The target is a DNA-binding transcriptional regulator of the ArsR family, from the Terrabacteria group.

Target sequence: MHASTHPPAWSEDVVTLAVEVLRVLADPTRLQLAGLLLDEERSVSELAAALGKPTPAVSQHLAKMRMARLVITRKQGTSVLYRVENDHVRQLVTDAIGHVEHLLDDVPAHHRVAGES

Starting binder sequence: SAAGRRRRALRRAYTAMLRTLLEVEEGDYPEVDANVDRLRRRYPELEPEDVAQFRAKFEEYVRDARAQ

Backbone model:
């Protein structure tokens, strides 16, 4: 009988946790913060300046992202520098933007000839 | 297994924490003791060190949200 219960490819608790991590990233400001951190460590003040937003607001966004382990911190003297946690997060952010860029292309599928080929 | 049950409880508690933090309004912060106590009661498979880690995460969030 109990071969008839499907083990899901992923357990329910893994899927639910993944959804909540994605919900943390599902914010225009937090996604922009992740983008600014893909290639370079930055302080809160640098990130706030880049987005034209108040430092306390950016701090709170980063705190949520850190709790979801989307970003990590490193102390450098009296400064705290942020970067994306790992290559999985980098790829997640890069793929999300890349996918949307394709969605905004009204060109039928055959029009994206492998760059120039 | 007991390790499997603990791992599931950790994920569920983590989910609950993230949901709580996402519901926190800008400029506000969670009540640490209440949230930690809720996790402990809801997820009895958590070990004391797991509960301590969730407390540390809530405290760290509050510090980061208030200090910056």
């Amino acid at each position: 009988m109990h071969a008839s219960t499907h083990p899901p490819a992923w357990s329910e608790d893994v899927v639910t946790l993944a959804v909540e991590v994605l919900r943390v990233l599902a914010d225009p400001t937090r996604l922009q913060l992740a983008g600014l951190l893909l290639d370079e460590e930055r302080s809160v003040s640098e990130l706030a300046a880049a987005l034209g937003k108040p430092t306390p607001a950016v701090s709170q966004h980063l705190a949520k992202m850190r709790m979801a382990r989307l970003v990590i911190t490193r102390k450098q003297g009296t400064s705290v520098l942020y970067r994306v946690e790992n290559d999985h997060v980098r790829q997640l952010v890069t793929d999300a933007i890349g996918h949307v860029e394709h969605l905004l292309d009204d060109v039928p599928a055959h029009h994206r000839v492998a760059g120039e080929s | 297994s007991a390790a499997g049950r603990r791992r599931r409880a950790l994920r569920r508690a983590y989910t609950a924490m993230l949901r709580t933090l996402l519901e926190v309004e800008e400029g506000d912060y969670p009540e640490v003791d209440a949230n930690v106590d809720r996790l402990r009661r809801r997820y009895p498979e958590l070990e004391p060190e797991d509960v301590a880690q969730f407390r540390a995460k809530f405290e760290e969030y509050v510090r980061d949200a208030r200090a910056q």

All structures and binding effects described here are predicted by computation, and none has been measured.

Once Y14I/Q68R is introduced, the binder is predicted to bind far more weakly than the starting design, which remains the baseline. Tyr14, in the binder's first helix, lies against target Leu17 and hydrogen-bonds to the backbone of target Met67. Isoleucine keeps the packing but has no hydroxyl for the bond. At the binder's C-terminus, Gln68 rests on target Ser59, whereas arginine only grazes target Ser45. Either loss could contribute.

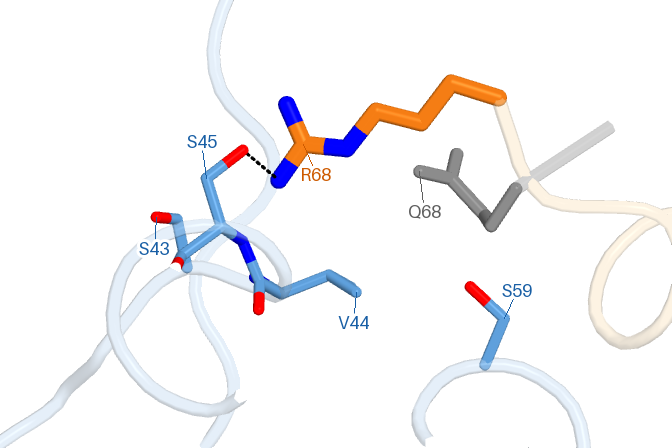
Q68R near target Ser45 and Ser59, with the old side chain gray, the new one orange and target residues blue. Here and below, any dashes link polar atoms that lie close in one sampled model; the text counts only contacts that most of the models share.

The L21V/L22F variant's predicted binding falls far below the baseline's. Both positions lie at the end of the first helix. Val21 retains leucine's contact with target Met67 and adds target Lys64. Phe22 still meets target Arg23 and Val24 and gains a backbone hydrogen bond to Lys64. These contacts do not explain the decline, although binder Glu60 and Gln68 lose some packing elsewhere.

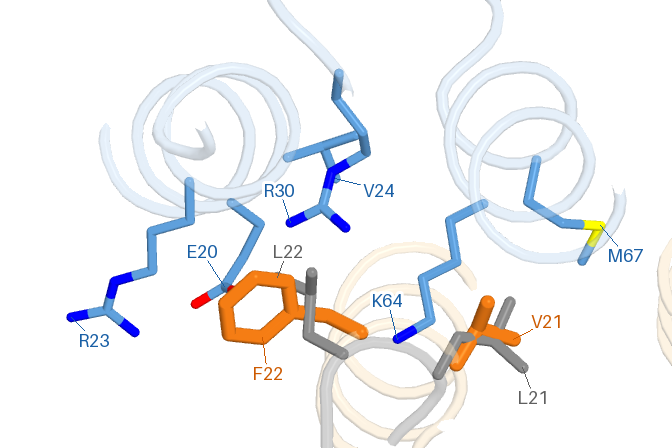
L21V and L22F among target Arg23, Val24, Lys64 and Met67.

The computed outcome of E25N/A65Q is a less stable complex. Binder residue 25, in the loop after the first helix, keeps its backbone hydrogen bond to target Gln60, and residue 65, in the third helix, still lies against that glutamine. Binder Asp28, however, loses its own backbone bond to Gln60, suggesting that one of the mutations disturbs the loop's fit.

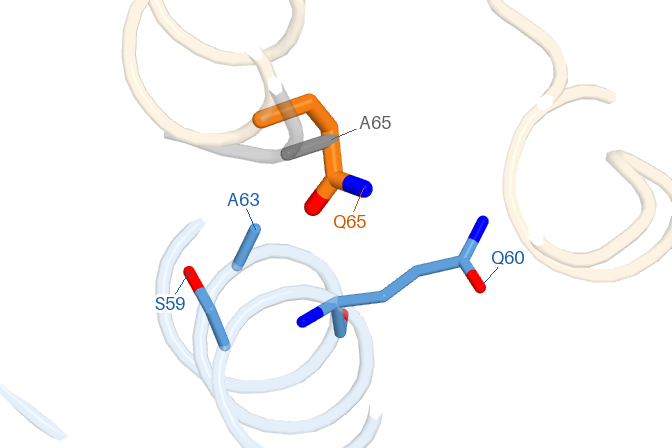
A65Q beside target Ser59, Gln60 and Ala63.

For M17F/K57W, the predicted consequence for complex formation is a gain. Met17 in the binder's first helix and Lys57 in its third hardly reach target Met67, but both aromatic replacements pack against it. Broad rings suit methionine's flexible, polarizable side chain, so better enclosure of this residue is a likely explanation, though the credit cannot be divided. Both mutations enter the baseline.

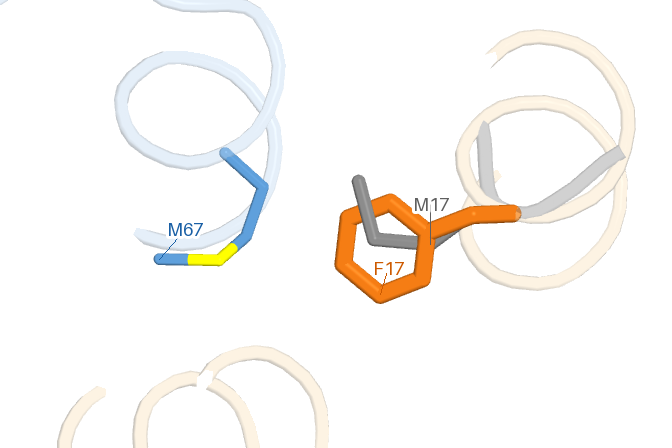
M17F beside target Met67.

With F17P/L21M in place, the binder is expected to bind far more weakly. In the baseline, Phe17 and Leu21 both contact target Met67, and Leu21 makes a backbone hydrogen bond to target Lys64. The variant yields no reliable bound structure, so its contacts cannot be read. Proline lacks the amide hydrogen that a helix needs and may distort this one, but it is not tested alone.

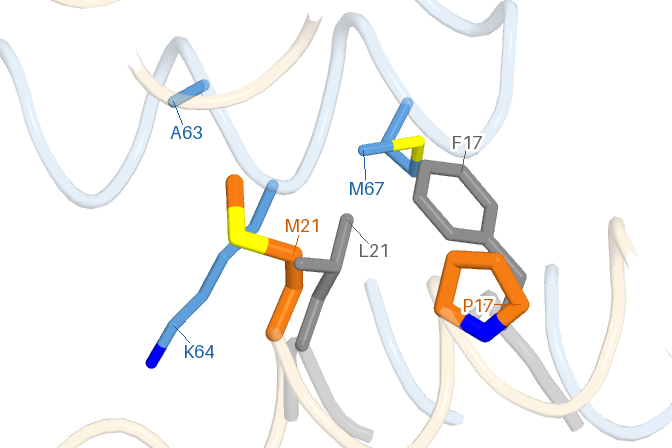
F17P and L21M with target Ala63, Lys64 and Met67.

The L18M/L21A variant greatly underperforms the baseline in modelled binding. In the first helix, Met18 keeps leucine's contacts with target Met67 and Ala68 and also reaches target Glu20 and Val21. Ala21 still touches Met67 but loses the backbone bond to target Lys64, while binder Arg11 and Thr15 shed packing farther up the helix. Alanine may leave too much space unfilled for the helix to sit as before.

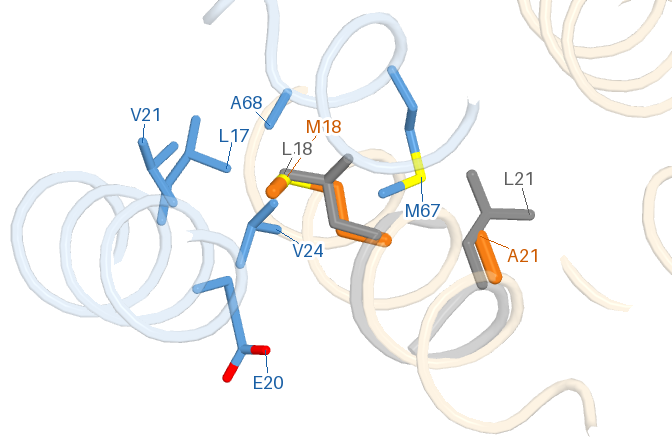
L18M and L21A among target Glu20, Val21, Met67 and Ala68.

R11K/A65H is predicted to destabilize the complex. Lys11 preserves arginine's packing against target Asp13, Val14 and Leu17, and the salt bridge to Asp13 passes to binder Arg12. His65 touches target Ser59 as well as Gln60, while its neighbor Asp64 loses contact with target Ala63. Since the salt bridge is replaced, crowding at position 65 is a plausible cause, though an unproven one.

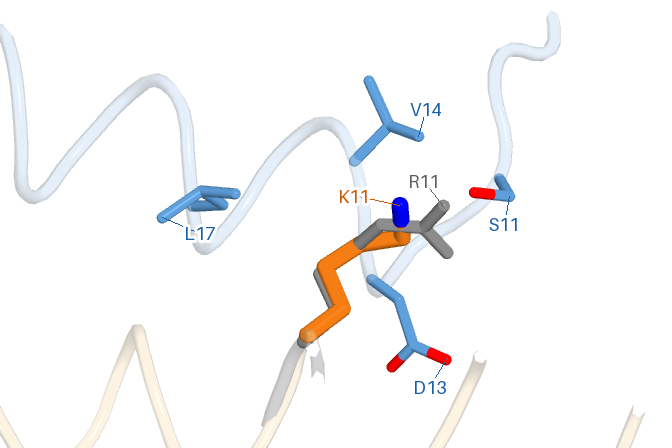
R11K facing target Asp13, Val14 and Leu17.

R8Y/R11Q brings a computed loss in complex formation. Binder residue 8, early in the first helix, only skims target Asp13 as either arginine or tyrosine. Gln11 gives up the packing on target Asp13, Val14 and Leu17 along with the salt bridge, which binder Arg12 again supplies. The missing nonpolar contact may therefore matter more than the missing charge.

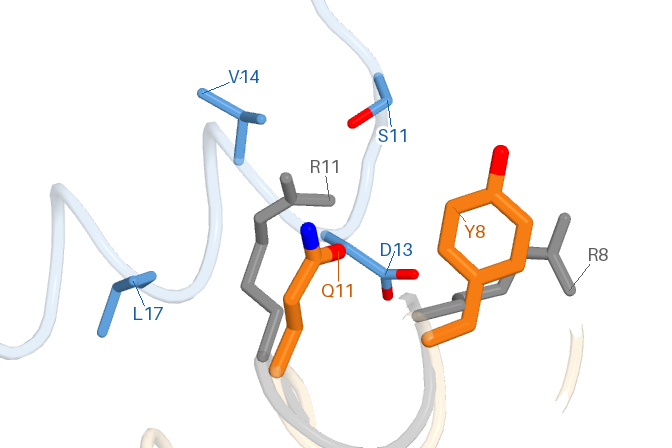
R8Y and R11Q near target Asp13, Val14 and Leu17.

Once A2E/E26D is introduced, predicted binding is neither tighter nor weaker, and the baseline stands. Binder position 2 has no lasting target contact with either side chain. In the loop, Glu26 brushes target Ala57 and Gln60, and the shorter aspartate brushes only Gln60. Binder Val24 and Glu25 lose backbone hydrogen bonds without apparent net cost.

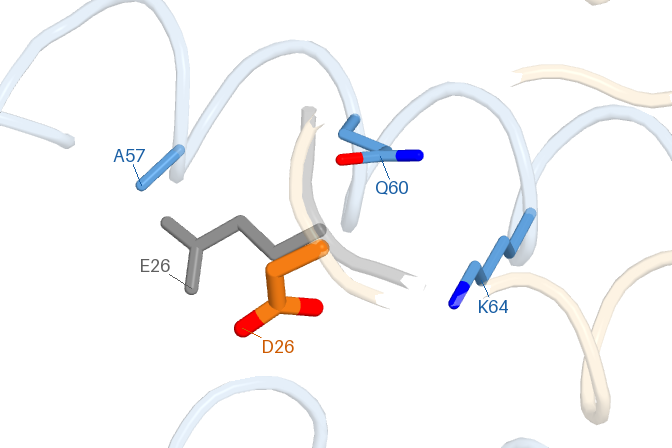
E26D near target Ala57, Gln60 and Lys64.

The A34E/L46F variant outperforms the baseline in predicted binding and replaces it. Neither position, one in the binder's second helix and one in the following loop, makes a persistent target contact before or after. Binder Arg8 gains packing on target Asp13 and Leu21 on target Lys64, while Thr15 and Leu18 lose some. An effect through the binder's own fold is possible, but the contacts leave the gain unexplained.

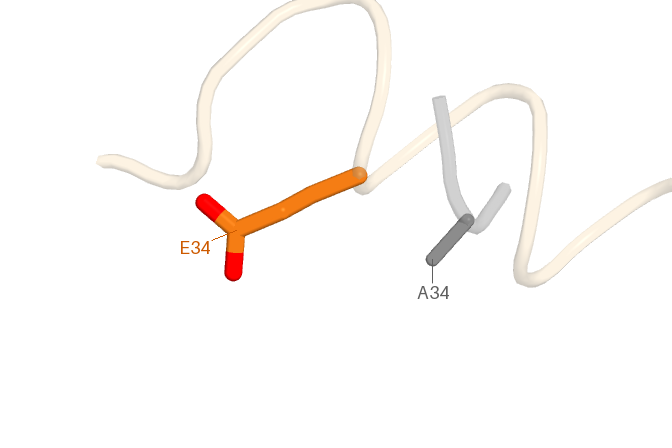
A34E, with the old binder laid onto the new pose and no target residue close enough to draw.

The predicted outcome of L21Y/Y29L is a much less stable complex. Tyr21 keeps leucine's packing on target Lys64 and Met67 and hydrogen-bonds to the Lys64 backbone. In the binder's loop, Tyr29 had bonded to the backbone of target Pro56 and leaned on target Gln60, and leucine does neither. That lost anchor may be responsible, as may the bulk of a ring at position 21.

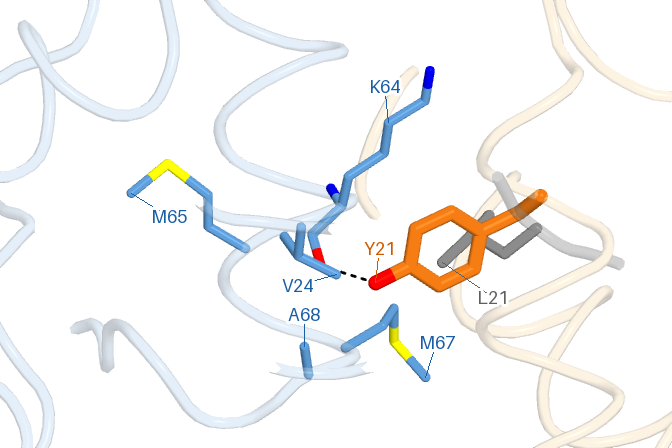
L21Y among target Val24, Lys64, Met67 and Ala68.

For R11I/E26D, the modelled consequence for complex formation is no real difference, so neither mutation is kept. Ile11 packs against target Asp13 and Leu17, and binder Arg12 takes over the salt bridge. Glu26, which in this baseline contacts target Ala57 and hydrogen-bonds to target His61, gives way to an aspartate that makes only glancing contacts. Both mutations may be harmless, or their effects may cancel.

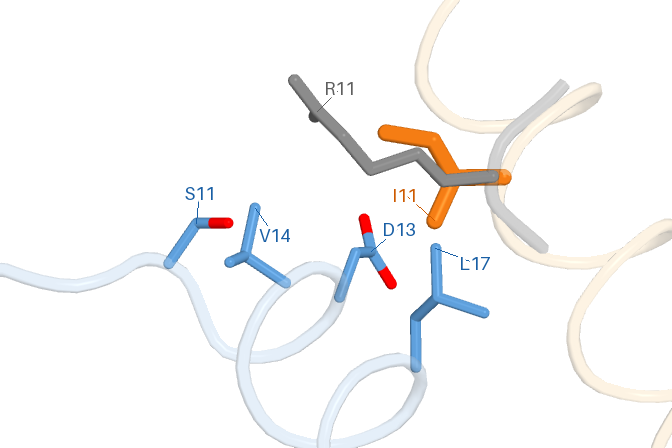
R11I facing target Asp13, Val14 and Leu17.

With R8N/W57L, the binder becomes far weaker in predicted affinity. Asn8 nearly loses arginine's contact with target Asp13, and the salt bridge from binder Arg11 to that residue also disappears. Leu57 still touches target Met67 but offers less surface than tryptophan. Both weaker charge pairing and thinner cover over the methionine could account for the decline.

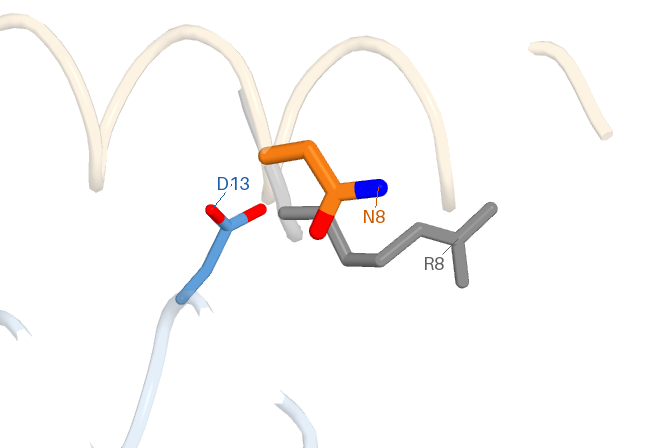
R8N near target Asp13.

The L22I/E60Y variant's computed binding underperforms the baseline. Ile22 meets target Arg23 and Val24 just as leucine does. In the third helix, Tyr60 retains contact with target Met67 but replaces glutamate's salt bridge to target Arg66 with a hydrogen bond. A neutral hydroxyl probably complements arginine less well than a carboxylate, although isoleucine's different branching may also count.

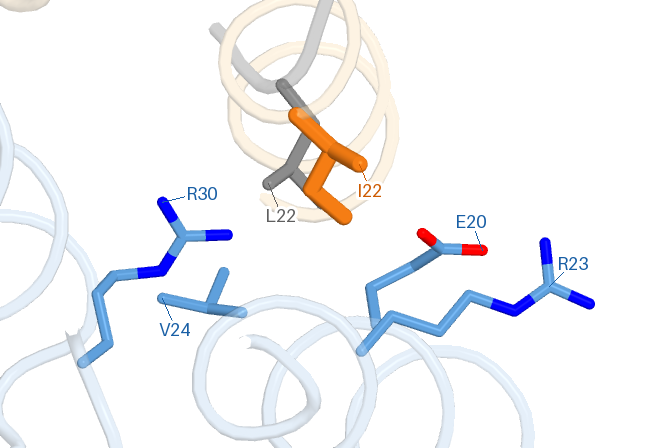
L22I beside target Arg23 and Val24.

E26N/Y61W is predicted to destabilize the complex severely. Asn26 keeps a hydrogen bond to target His61 and adds one to target Lys64. Trp61, in the third helix, still covers target Ala63 and Met67 but loses tyrosine's hydrogen bond to target Gln60. Binder Asp28 and Ala65 also let go of Gln60, which suggests that the network around this glutamine is worth more than the new bond.

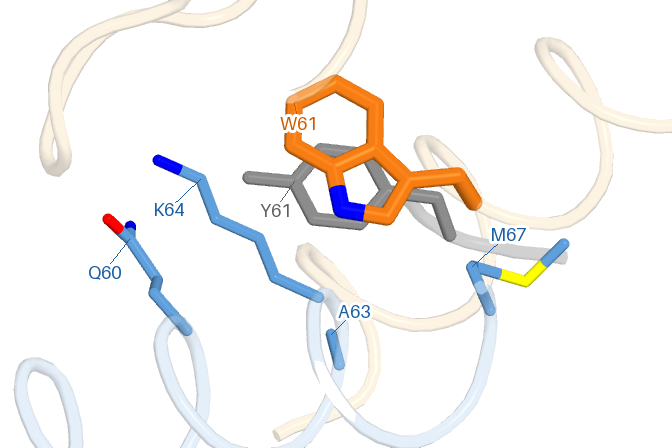
Y61W among target Gln60, Ala63, Lys64 and Met67.

R11I/N35T brings a predicted gain in complex formation, and both mutations join the baseline. Ile11 again trades arginine's salt bridge for nonpolar contact with target Asp13 and Leu17, leaving binder Arg12 to pair with the aspartate. Binder Leu18 gains contact with target Val21. Position 35, in the second helix, has no stable target contact as either residue. R11I gave no net gain alongside E26D, so either Thr35 helps indirectly or Asp26 masked a benefit.

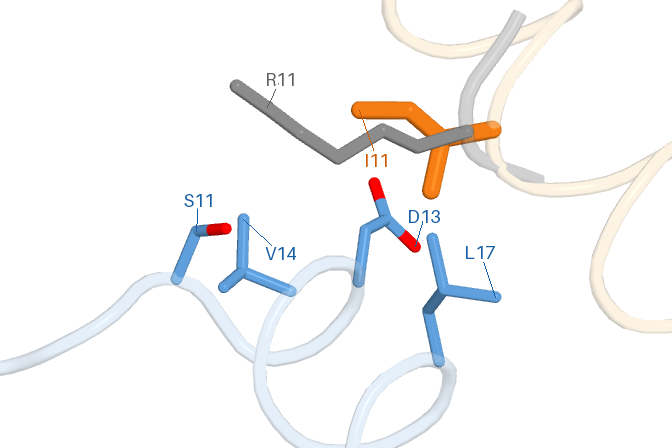
R11I beside target Asp13, Val14 and Leu17.

Once L18F/L22W is introduced, the binder is expected to bind far more weakly. Phe18 adds target Leu17 to leucine's contacts with target Glu20, Val21 and Ala68. Trp22 keeps target Arg23 and Val24 and hydrogen-bonds to Glu20. Yet binder Arg12 loses its salt bridge, and Tyr14 its bond to the backbone of target Met67. The larger rings may lever the first helix out of position.

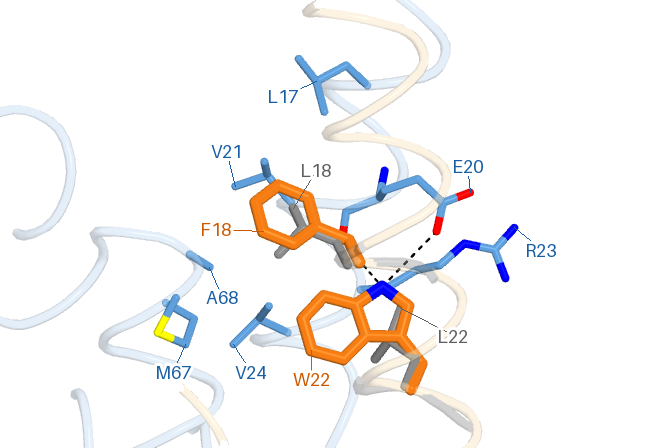
L18F and L22W among target Leu17, Glu20, Val21, Arg23 and Val24.

The best design carries R11I/M17F/A34E/N35T/L46F/K57W. It is predicted to bind far better than the starting design, with a confidently modelled interface.

Final binder sequence: SAAGRRRRALIRAYTAFLRTLLEVEEGDYPEVDETVDRLRRRYPEFEPEDVAQFRAWFEEYVRDARAQ

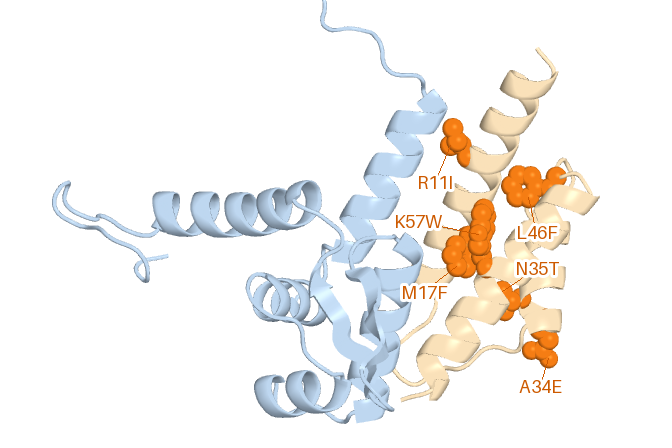
The final complex, with the target pale blue, the binder pale orange and side chains that differ from the start as orange spheres.

The predictions favor a binder that surrounds target Met67 with aromatic residues at 17, 57 and 61, while Tyr14 bonds to the methionine's backbone. They favor leucines at binder positions 18, 21 and 22, against the target surface formed by Val21, Val24, Lys64, Met67 and Ala68. Position 11 appears to need packing on target Leu17 rather than a charge, provided Arg12 pairs with target Asp13. Binder Arg19 complements target Glu20, and Glu60 and Asp64 complement target Arg66. Target Gln60 is best served by Tyr61's hydroxyl, backbone bonds from loop residues 27 and 28, and a small Ala65.

The changes to avoid are proline in the first helix, resizing its three leucines, enlarging residue 65, shrinking Trp57, neutralizing Glu60, and replacing the tyrosines at 14, 29 or 61. Because every variant carries two mutations, these preferences are inferences from pairs, and added contacts alone are a poor guide to predicted affinity.